A minibinder for the Rubisco small subunit of Hydrogenovibrio marinus

The target is small subunit 1 of ribulose bisphosphate carboxylase (Rubisco), the carbon-fixing enzyme, from Hydrogenovibrio marinus. Its site combines strands and loops rich in aromatic and aliphatic side chains, with polar and charged groups among them.

Target sequence: MSQELDYPSSLSAPTSRKAETFSYLPKMTTDQIKAQVEYIISKGWNPAIEHSEPENAFSYYWYMWKLPMFGDTDANVVLAEVDACIKANPNNHVRLIGYDNYAQSQGANMLVKRGDM

Starting binder, a helical protein of 88 residues: SEEEELLKSLEENKEELKEYVKKFLKKVGVKSFKEASYEQKKNILFGSYFLFYQKHPKLFKRLRKESMKNEKLAKKLKKFFNKVFNKV

The two are predicted to dock like this:
């Protein structure tokens, strides 16, 4: 019997949020997503893309879309991969991560596509 | 083929990658990847990938680039890495 540990730090309420802050967020435009990618790169953080089914967003960790984009400063490459992730997973939430290797933490974590509920 | 060469190169570095995973398991204070919390799993993943990238930057970038345009390779890489992280 294998077990995975998934302990979302923000979930203690009986009415856990499925999409975690999703219903109140506006849909991001392509320009807004690009601005977020450029922000991540400007901070010297490493972009990565994650996605998850809306019904599993609280119960399971999100899937990493391929590999982190270490050493890339081309926002258009990151945007193309965001688009590819959305097209491959049309019903999933997609989020953009800016990983700070010095702090070993996520400096940025932002929903770029709200999935279908 | 490019896919076969990349997978062979990756396999040749499998034990090195396992050592990076062990290093980050110790750093975050868990005995196994499966026991790690969500945030700990992400730190182990990103840390291990970053050490691998630092040691093998050309291989890492080729793996990333080719997986972006070859979904078959992307699935094989996901399987390889999941196996490594979960077996340490």
């Amino acid at each position: 019997m294998s077990q995975e540990l998934d302990y979302p730090s923000s979930l203690s309420a009986p009415t856990s949020r499925k999409a975690e802050t999703f219903s109140y967020l506006p849909k991001m435009t392509t320009d807004q997503i690009k601005a977020q990618v450029e922000y991540i790169i400007s901070k010297g953080w490493n972009p990565a893309i994650e996605h998850s089914e809306p019904e599993n967003a609280f119960s399971y960790y999100w899937y990493m879309w391929k590999l982190p984009m270490f050493g890339d400063t081309d926002a258009n490459v990151v945007l193309a991969e965001v688009d590819a992730c959305i097209k491959a997973n049309p019903n999933n939430h997609v989020r953009l991560i800016g990983y700070d290797n010095y702090a070993q933490s996520q400096g940025a974590n932002m929903l770029v596509k709200r999935g279908d509920m | 083929s490019e896919e076969e060469e990349l997978l062979k190169s990756l396999e040749e570095n499998k034990e090195e990658l396992k050592e990076y995973v062990k290093k980050f398991l110790k750093k975050v204070g868990v005995k196994s990847f499966k026991e790690a919390s969500y945030e700990q799993k992400k730190n182990i993943l990103f840390g291990s990938y970053f050490l691998f990238y630092q040691k093998h930057p050309k291989l890492f970038k080729r793996l990333r680039k080719e997986s972006m345009k070859n979904e078959k390779l992307a699935k094989k890489l996901k399987k390889f890495f999941n196996k490594v992280f979960n077996k340490v």

At the outset, binder helix 2 lays F46, Y49, F50 and Y53 across a patch that includes target M64, L67, P68, F70 and Y99, while its first turns meet target Y61 and E50. Helices 3 and 4 adjoin the target loop around K66 and L67. Every structure and every effect on binding described here is a computational prediction, not a measurement.

1. The first candidate carries F81K in helix 4, where the phenylalanine rests on target L67. The predicted effect is that affinity stays about the same. The lysine forms a salt bridge with target D6, which may make up for the lost hydrophobic contact. The starting design is retained.

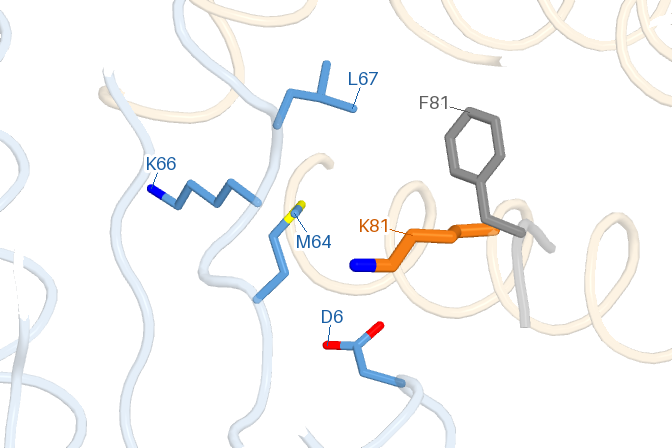
F81K near target D6, K66 and L67, with the old side chain gray, the new one orange and target residues blue. These views use one predicted model apiece and draw its polar contacts as dashes; a bond that most other predictions lack is treated as absent in the text.

2. K42W/F50S alters helix 2. K42 makes a salt bridge to target E50 and a hydrogen bond to Q106, while F50 lies against target F70 and N101. Placed in the starting design, the pair leaves predicted binding about where it was and is set aside. The tryptophan touches a broad surface including target S10 and Y99 and hydrogen-bonds to E50; the serine still touches target F70 and hydrogen-bonds to N101. Gains and losses may cancel.

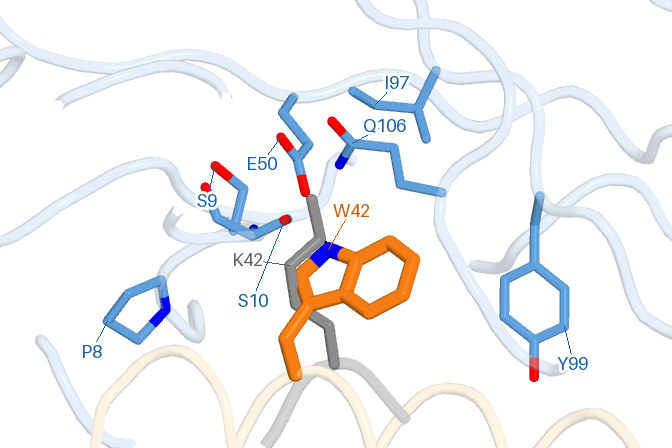
K42W with target S9, S10, E50, Y99 and Q106.

3. F50K puts a charge in place of the ring beside target F70 and N101. Carrying it, the binder is expected to attach about as firmly, and the mutation is not kept. Lysine touches the same two residues, so its long aliphatic stem probably stands in for part of the ring.

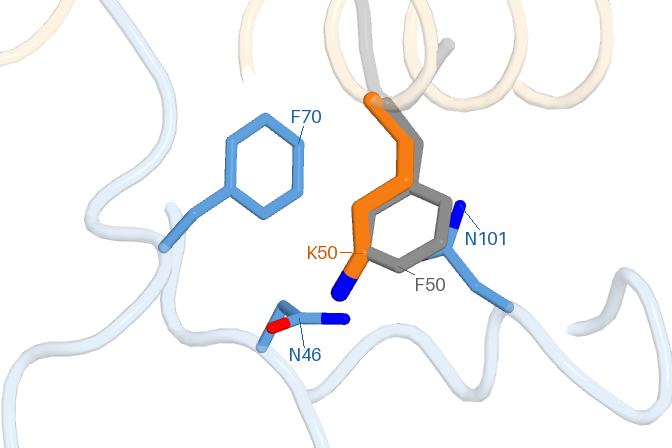
F50K with target N46, F70 and N101.

4. E71D shortens a helix 4 side chain that forms a salt bridge with target K66. In this binder, it hardly alters computed binding, so the starting design stands. The aspartate only grazes target K66, and the binder shifts on the surface. The bridge appears dispensable, although new contacts in the shifted position may mask its loss.

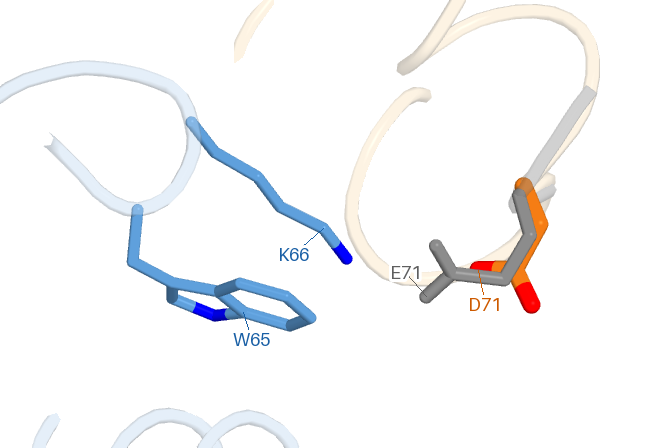
E71D with target W65 and K66.

5. Y38F removes the hydroxyl from a helix 2 tyrosine that leans on target Y61 and hydrogen-bonds to R95. For this candidate, modelled association is favored over the starting design, making it the best design so far. The phenylalanine contacts target S59 and Y61. Perhaps the hydroxyl's hydrogen bond does not repay the cost of taking it out of water.

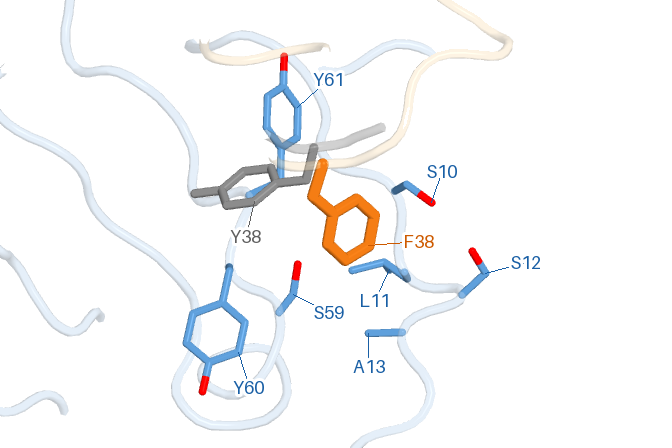
Y38F with target S59, Y60 and Y61.

6. K41L/F50W changes two helix 2 residues, K41 against target Y61 and F50 against target F70 and N101. Should both mutations be made, recognition is predicted to continue much as before, and neither is adopted. Leucine keeps the contact with target Y61, and tryptophan adds target Y99 to the old neighbors. There seems to be room for a larger ring, with no evident reward.

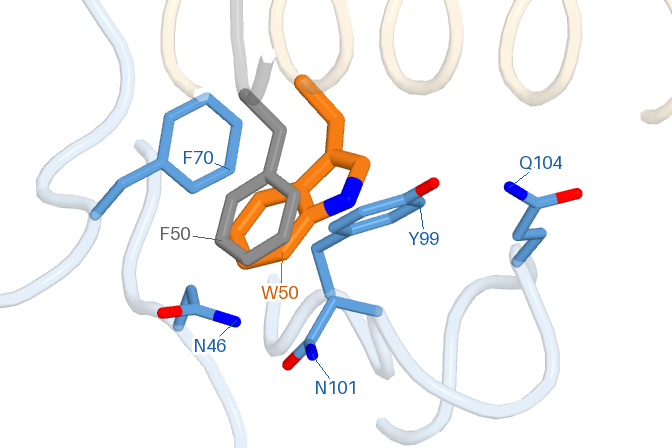
F50W with target F70, Y99 and N101.

7. K78E reverses the charge of a helix 4 residue that has no consistent partner on the target. What this does to computed affinity is very little, and K78 stays. The binder settles differently, with the glutamate hydrogen-bonding to target H51 and touching Y63, while helix 2 gives up contacts with target S59 and Q106. One set of interactions seems to replace another.

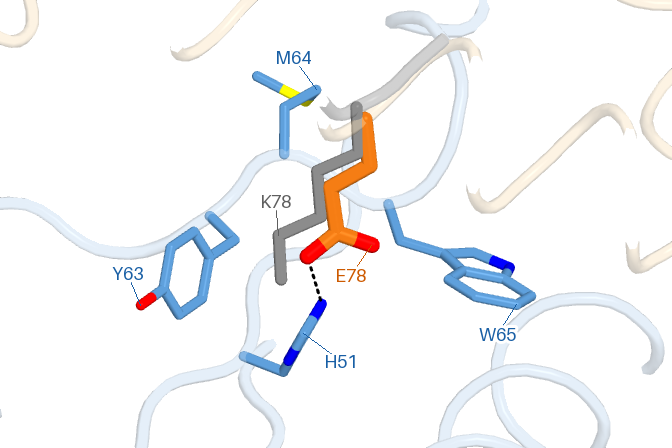
K78E with target H51 and Y63, the old binder superimposed on the new pose.

8. Y53F/R64V affects both helix 2, where Y53 touches target F70, and helix 3, where R64 lies along target L67 and M69 and, in the starting complex, hydrogen-bonds to the F70 backbone. Placed in the best design so far, the pair shifts predicted binding very unfavorably and is discarded. No reliable bound arrangement emerges, so contacts cannot explain the loss or assign it to either mutation.

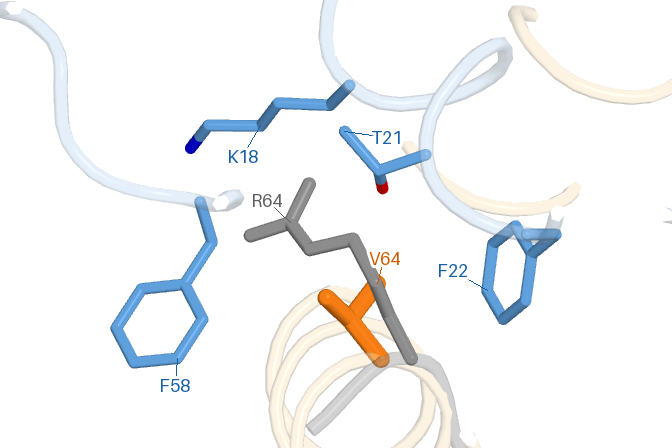
R64V with target K18, T21, F22 and F58, the old binder superimposed on the new pose.

9. F38L exchanges the ring beside target S59 and Y61 for a branched aliphatic group. With it, the binder is predicted to hold on with similar firmness, so F38 remains. Leucine meets target Y60 instead, and the salt bridges to target E50 and K66 give way as helix 4 finds other contacts. Position 38 apparently does not require an aromatic ring.

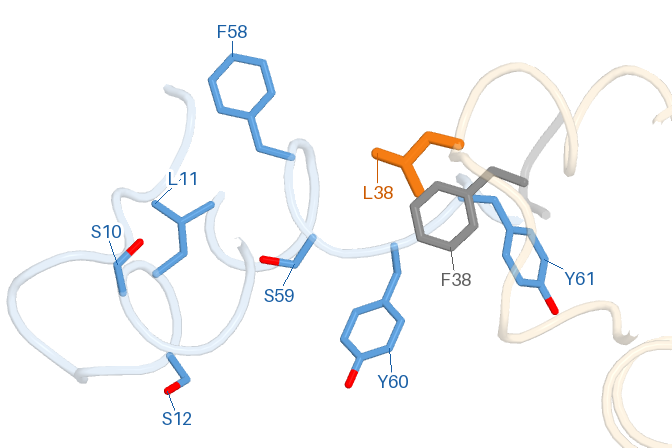
F38L with target S59, Y60 and Y61.

10. F38Y/K78L restores the hydroxyl to the ring at target S59 and Y61, and replaces a lysine with no lasting target contact. In this binder, the pair sharply reduces modelled binding and is dropped. The tyrosine hydrogen-bonds to target E50, R95 and the Y60 backbone, and the leucine touches target L5 and D6. Candidate 5 suggests that tyrosine accounts for some of the loss despite these bonds; leucine's share is unresolved.

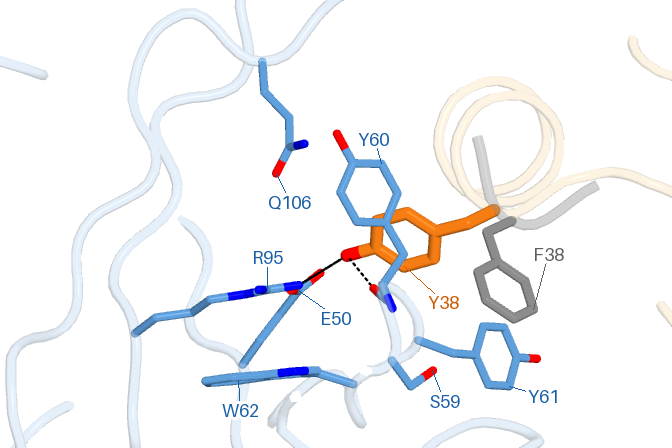
F38Y with target E50, Y60, Y61 and R95.

11. F38N/L45E makes two helix 2 positions polar: F38, on target S59 and Y61, and L45, on target Y61 and M64. Predicted association is favored over the best design so far, and both mutations are carried forward. N38 hydrogen-bonds to target S59 and E45 to target Y61, and both still lie against that tyrosine. Pairing with this hydroxyl-rich loop while preserving packing plausibly helps, though neither mutation is tested alone.

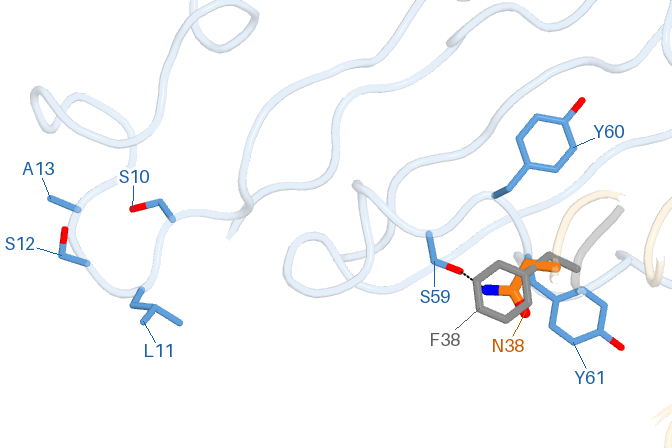
F38N with target S59, Y60 and Y61.

12. K42T/Y53L replaces the lysine that bridges to target E50 and now touches Y60 and Y61, along with the tyrosine on target F70. Should these mutations be made, recognition is expected to deteriorate severely, and they are rejected. The binder cannot be placed with confidence. Candidate 8 also loses Y53 and fares similarly, which hints that this tyrosine matters, but a second mutation clouds each case.

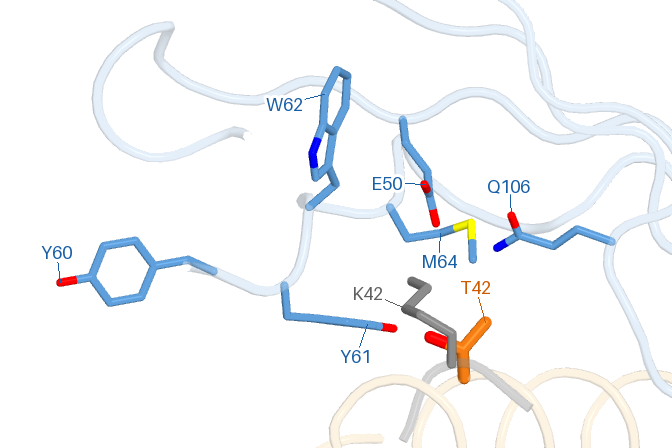
K42T with target E50, Y60 and Y61.

13. K42A trims the same lysine, with its salt bridge to target E50, to a methyl group. The computed result is essentially unchanged affinity, and the lysine is retained. Alanine makes only glancing contact with target Y60, Y61 and Q106. The bridge probably contributes little overall, as is common when charges must shed water to pair.

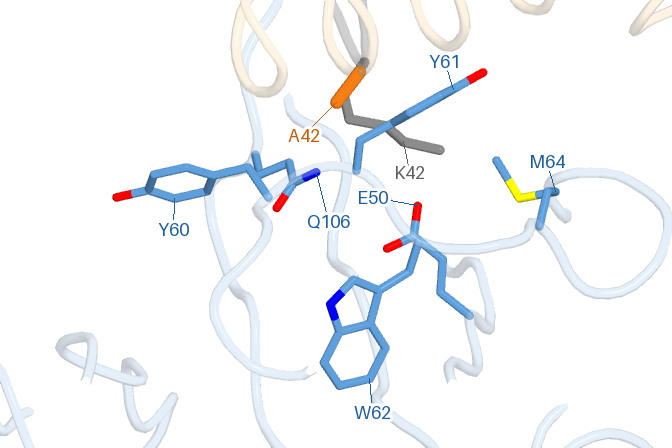
K42A with target E50, Y60, Y61 and Q106.

14. K27T/F81Y changes a helix 1 lysine hydrogen-bonded to target Q104 and the phenylalanine on target L67. Introduced into the best design so far, the pair moves predicted binding unfavorably and is left behind. Threonine engages the backbone of target D6 and touches Y7, while tyrosine hydrogen-bonds to target Y61. Binder N38 loses its bond to target S59, so the new contacts may come at the expense of better ones.

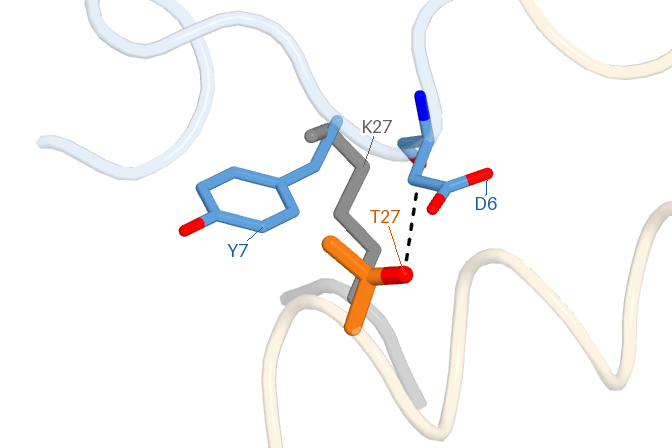
K27T with target D6 and Y7, the old binder superimposed on the new pose.

15. E45L/R64I removes the glutamate hydrogen-bonded to target Y61 and the arginine lying on target L67 and M69. Carrying both, the binder is modelled to attach about equally firmly, and the pair is not taken up. Leucine still touches target Y61, and isoleucine covers target L67 and M69. Unless the effects offset each other, packing seems to matter more than charge at these positions.

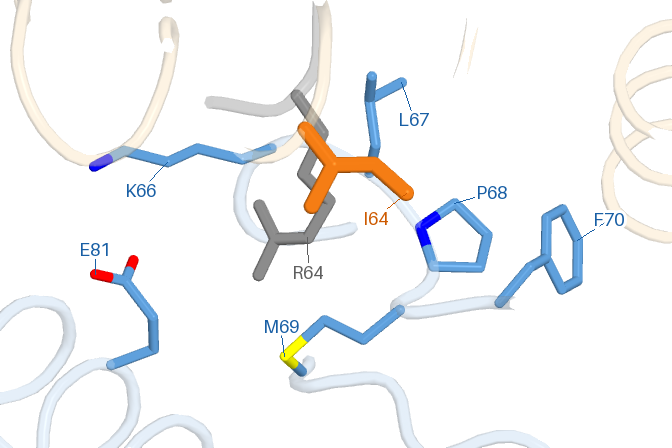
R64I with target L67, M69 and F70.

16. K42L substitutes a branched hydrophobic group for the lysine at target E50, Y60 and Y61. In this binder, it reduces predicted binding and is not kept. Leucine contacts target Y61 and Q106, while binder N38 and E45 lose their hydrogen bonds to target S59 and Y61. Since alanine is tolerated, disturbance of these neighbors is a likelier cause than the missing charge.

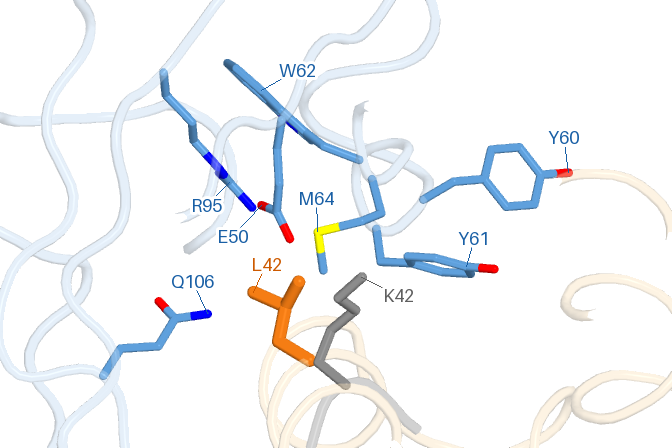
K42L with target E50, Y60, Y61 and Q106.

17. G47L/M68W enlarges a helix 2 glycine that scarcely reaches target Y99, and a helix 3 methionine that touches target E81 and bonds through its backbone to target K66. For this candidate, computed association is strongly disfavored relative to the best design so far, which stands. Leucine reaches target N101 and Q104, and tryptophan spreads over target K66, E81 and A84. Binder K27 and N38 lose their hydrogen bonds to target Q104 and S59, suggesting that bulk at one or both positions unsettles the fit.

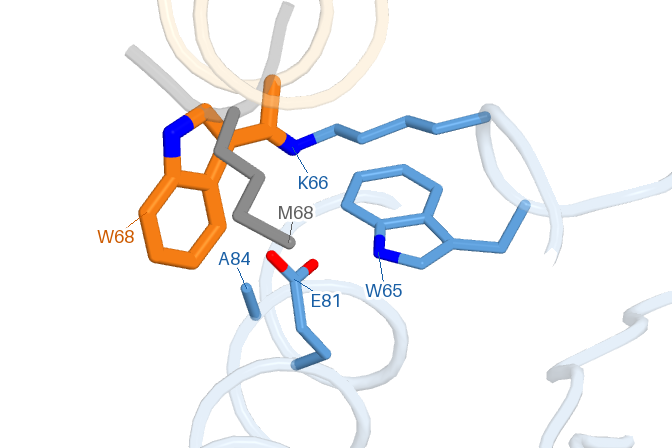
M68W with target K66, E81 and A84.

18. N38F/K41R changes two residues resting on target Y61, of which N38 also hydrogen-bonds to target S59. Should the pair be introduced, recognition is predicted to deteriorate, so it is passed over. Phenylalanine touches target S59, Y60 and Y61 without that bond, arginine hardly reaches Y61, and binder K42 loses its packing on both tyrosines. Either mutation could be loosening the hold on this loop.

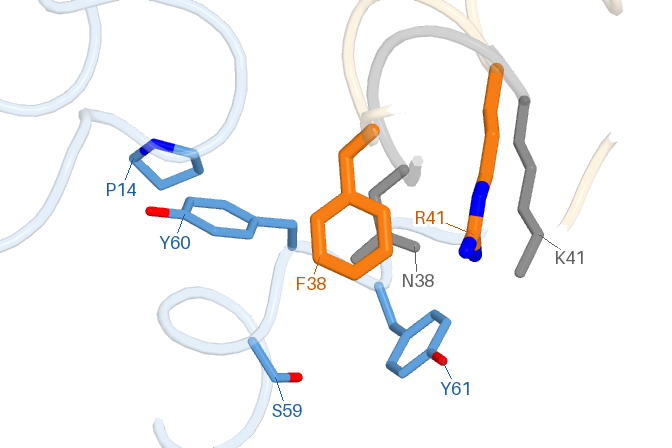
N38F/K41R with target S59, Y60 and Y61.

19. G47D adds a short acidic side chain where glycine only brushes target Y99. Here the prediction is that affinity rises, and the mutation is kept. Aspartate hydrogen-bonds to target Y99 and lies against Q104. It probably supplies a partner for the tyrosine hydroxyl without displacing neighboring contacts.

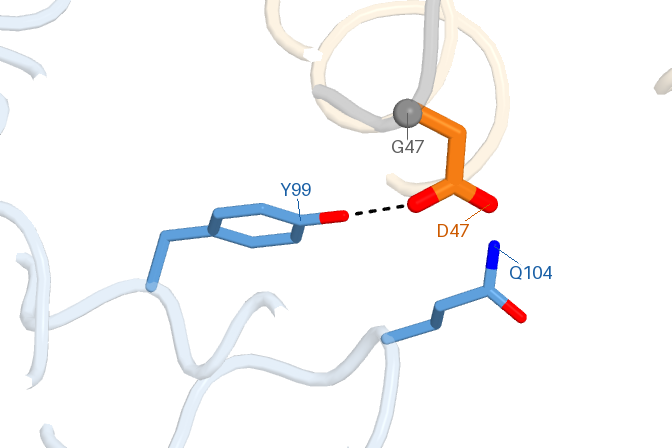
G47D with target Y99 and Q104.

The best design overall is candidate 19, which differs from the start by Y38N/L45E/G47D. Its predicted binding is far better than that of the starting design, and its interface is modelled with confidence.

Final binder: SEEEELLKSLEENKEELKEYVKKFLKKVGVKSFKEASNEQKKNIEFDSYFLFYQKHPKLFKRLRKESMKNEKLAKKLKKFFNKVFNKV

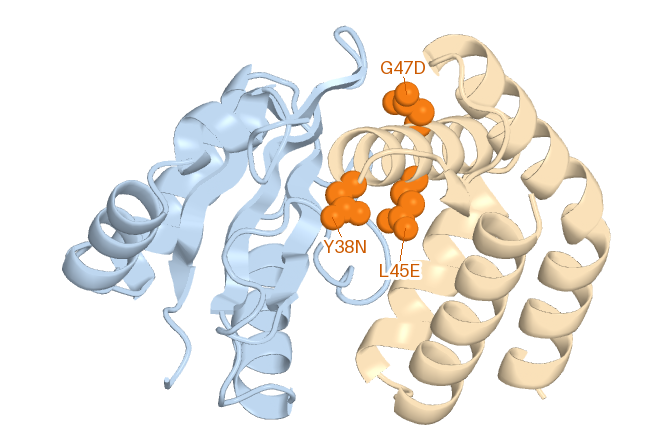
The final complex, with the target pale blue, the binder pale orange and the side chains that differ from the start as orange spheres.

The predictions favor a hydrophobic center bordered by compact polar groups. Binder F46, Y49, F50, Y53 and F60 cover the target patch around M64, L67, P68, F70 and Y99. The importance of F46, Y49 and F60 is inferred from contacts alone, and Y53 seems worth preserving, since both candidates that replace it fare very poorly. Position 50 is more permissive, and position 64 appears to need mainly a side chain that can lie on target L67 and M69.

At the border, the favored residues are aspartate at 47, facing target Y99, and asparagine at 38 together with glutamate at 45, facing target S59 and Y61. The case for aspartate is the clearest, while leucine may serve as well at 45. Position 42 accepts lysine or alanine. The predictions argue against leucine at 42, tyrosine at 38, and the pairs G47L/M68W, K27T/F81Y and N38F/K41R. Extra contacts alone are no guide to better predicted binding, particularly when they cost helix 2 its fit against the target loop from S59 to Y61.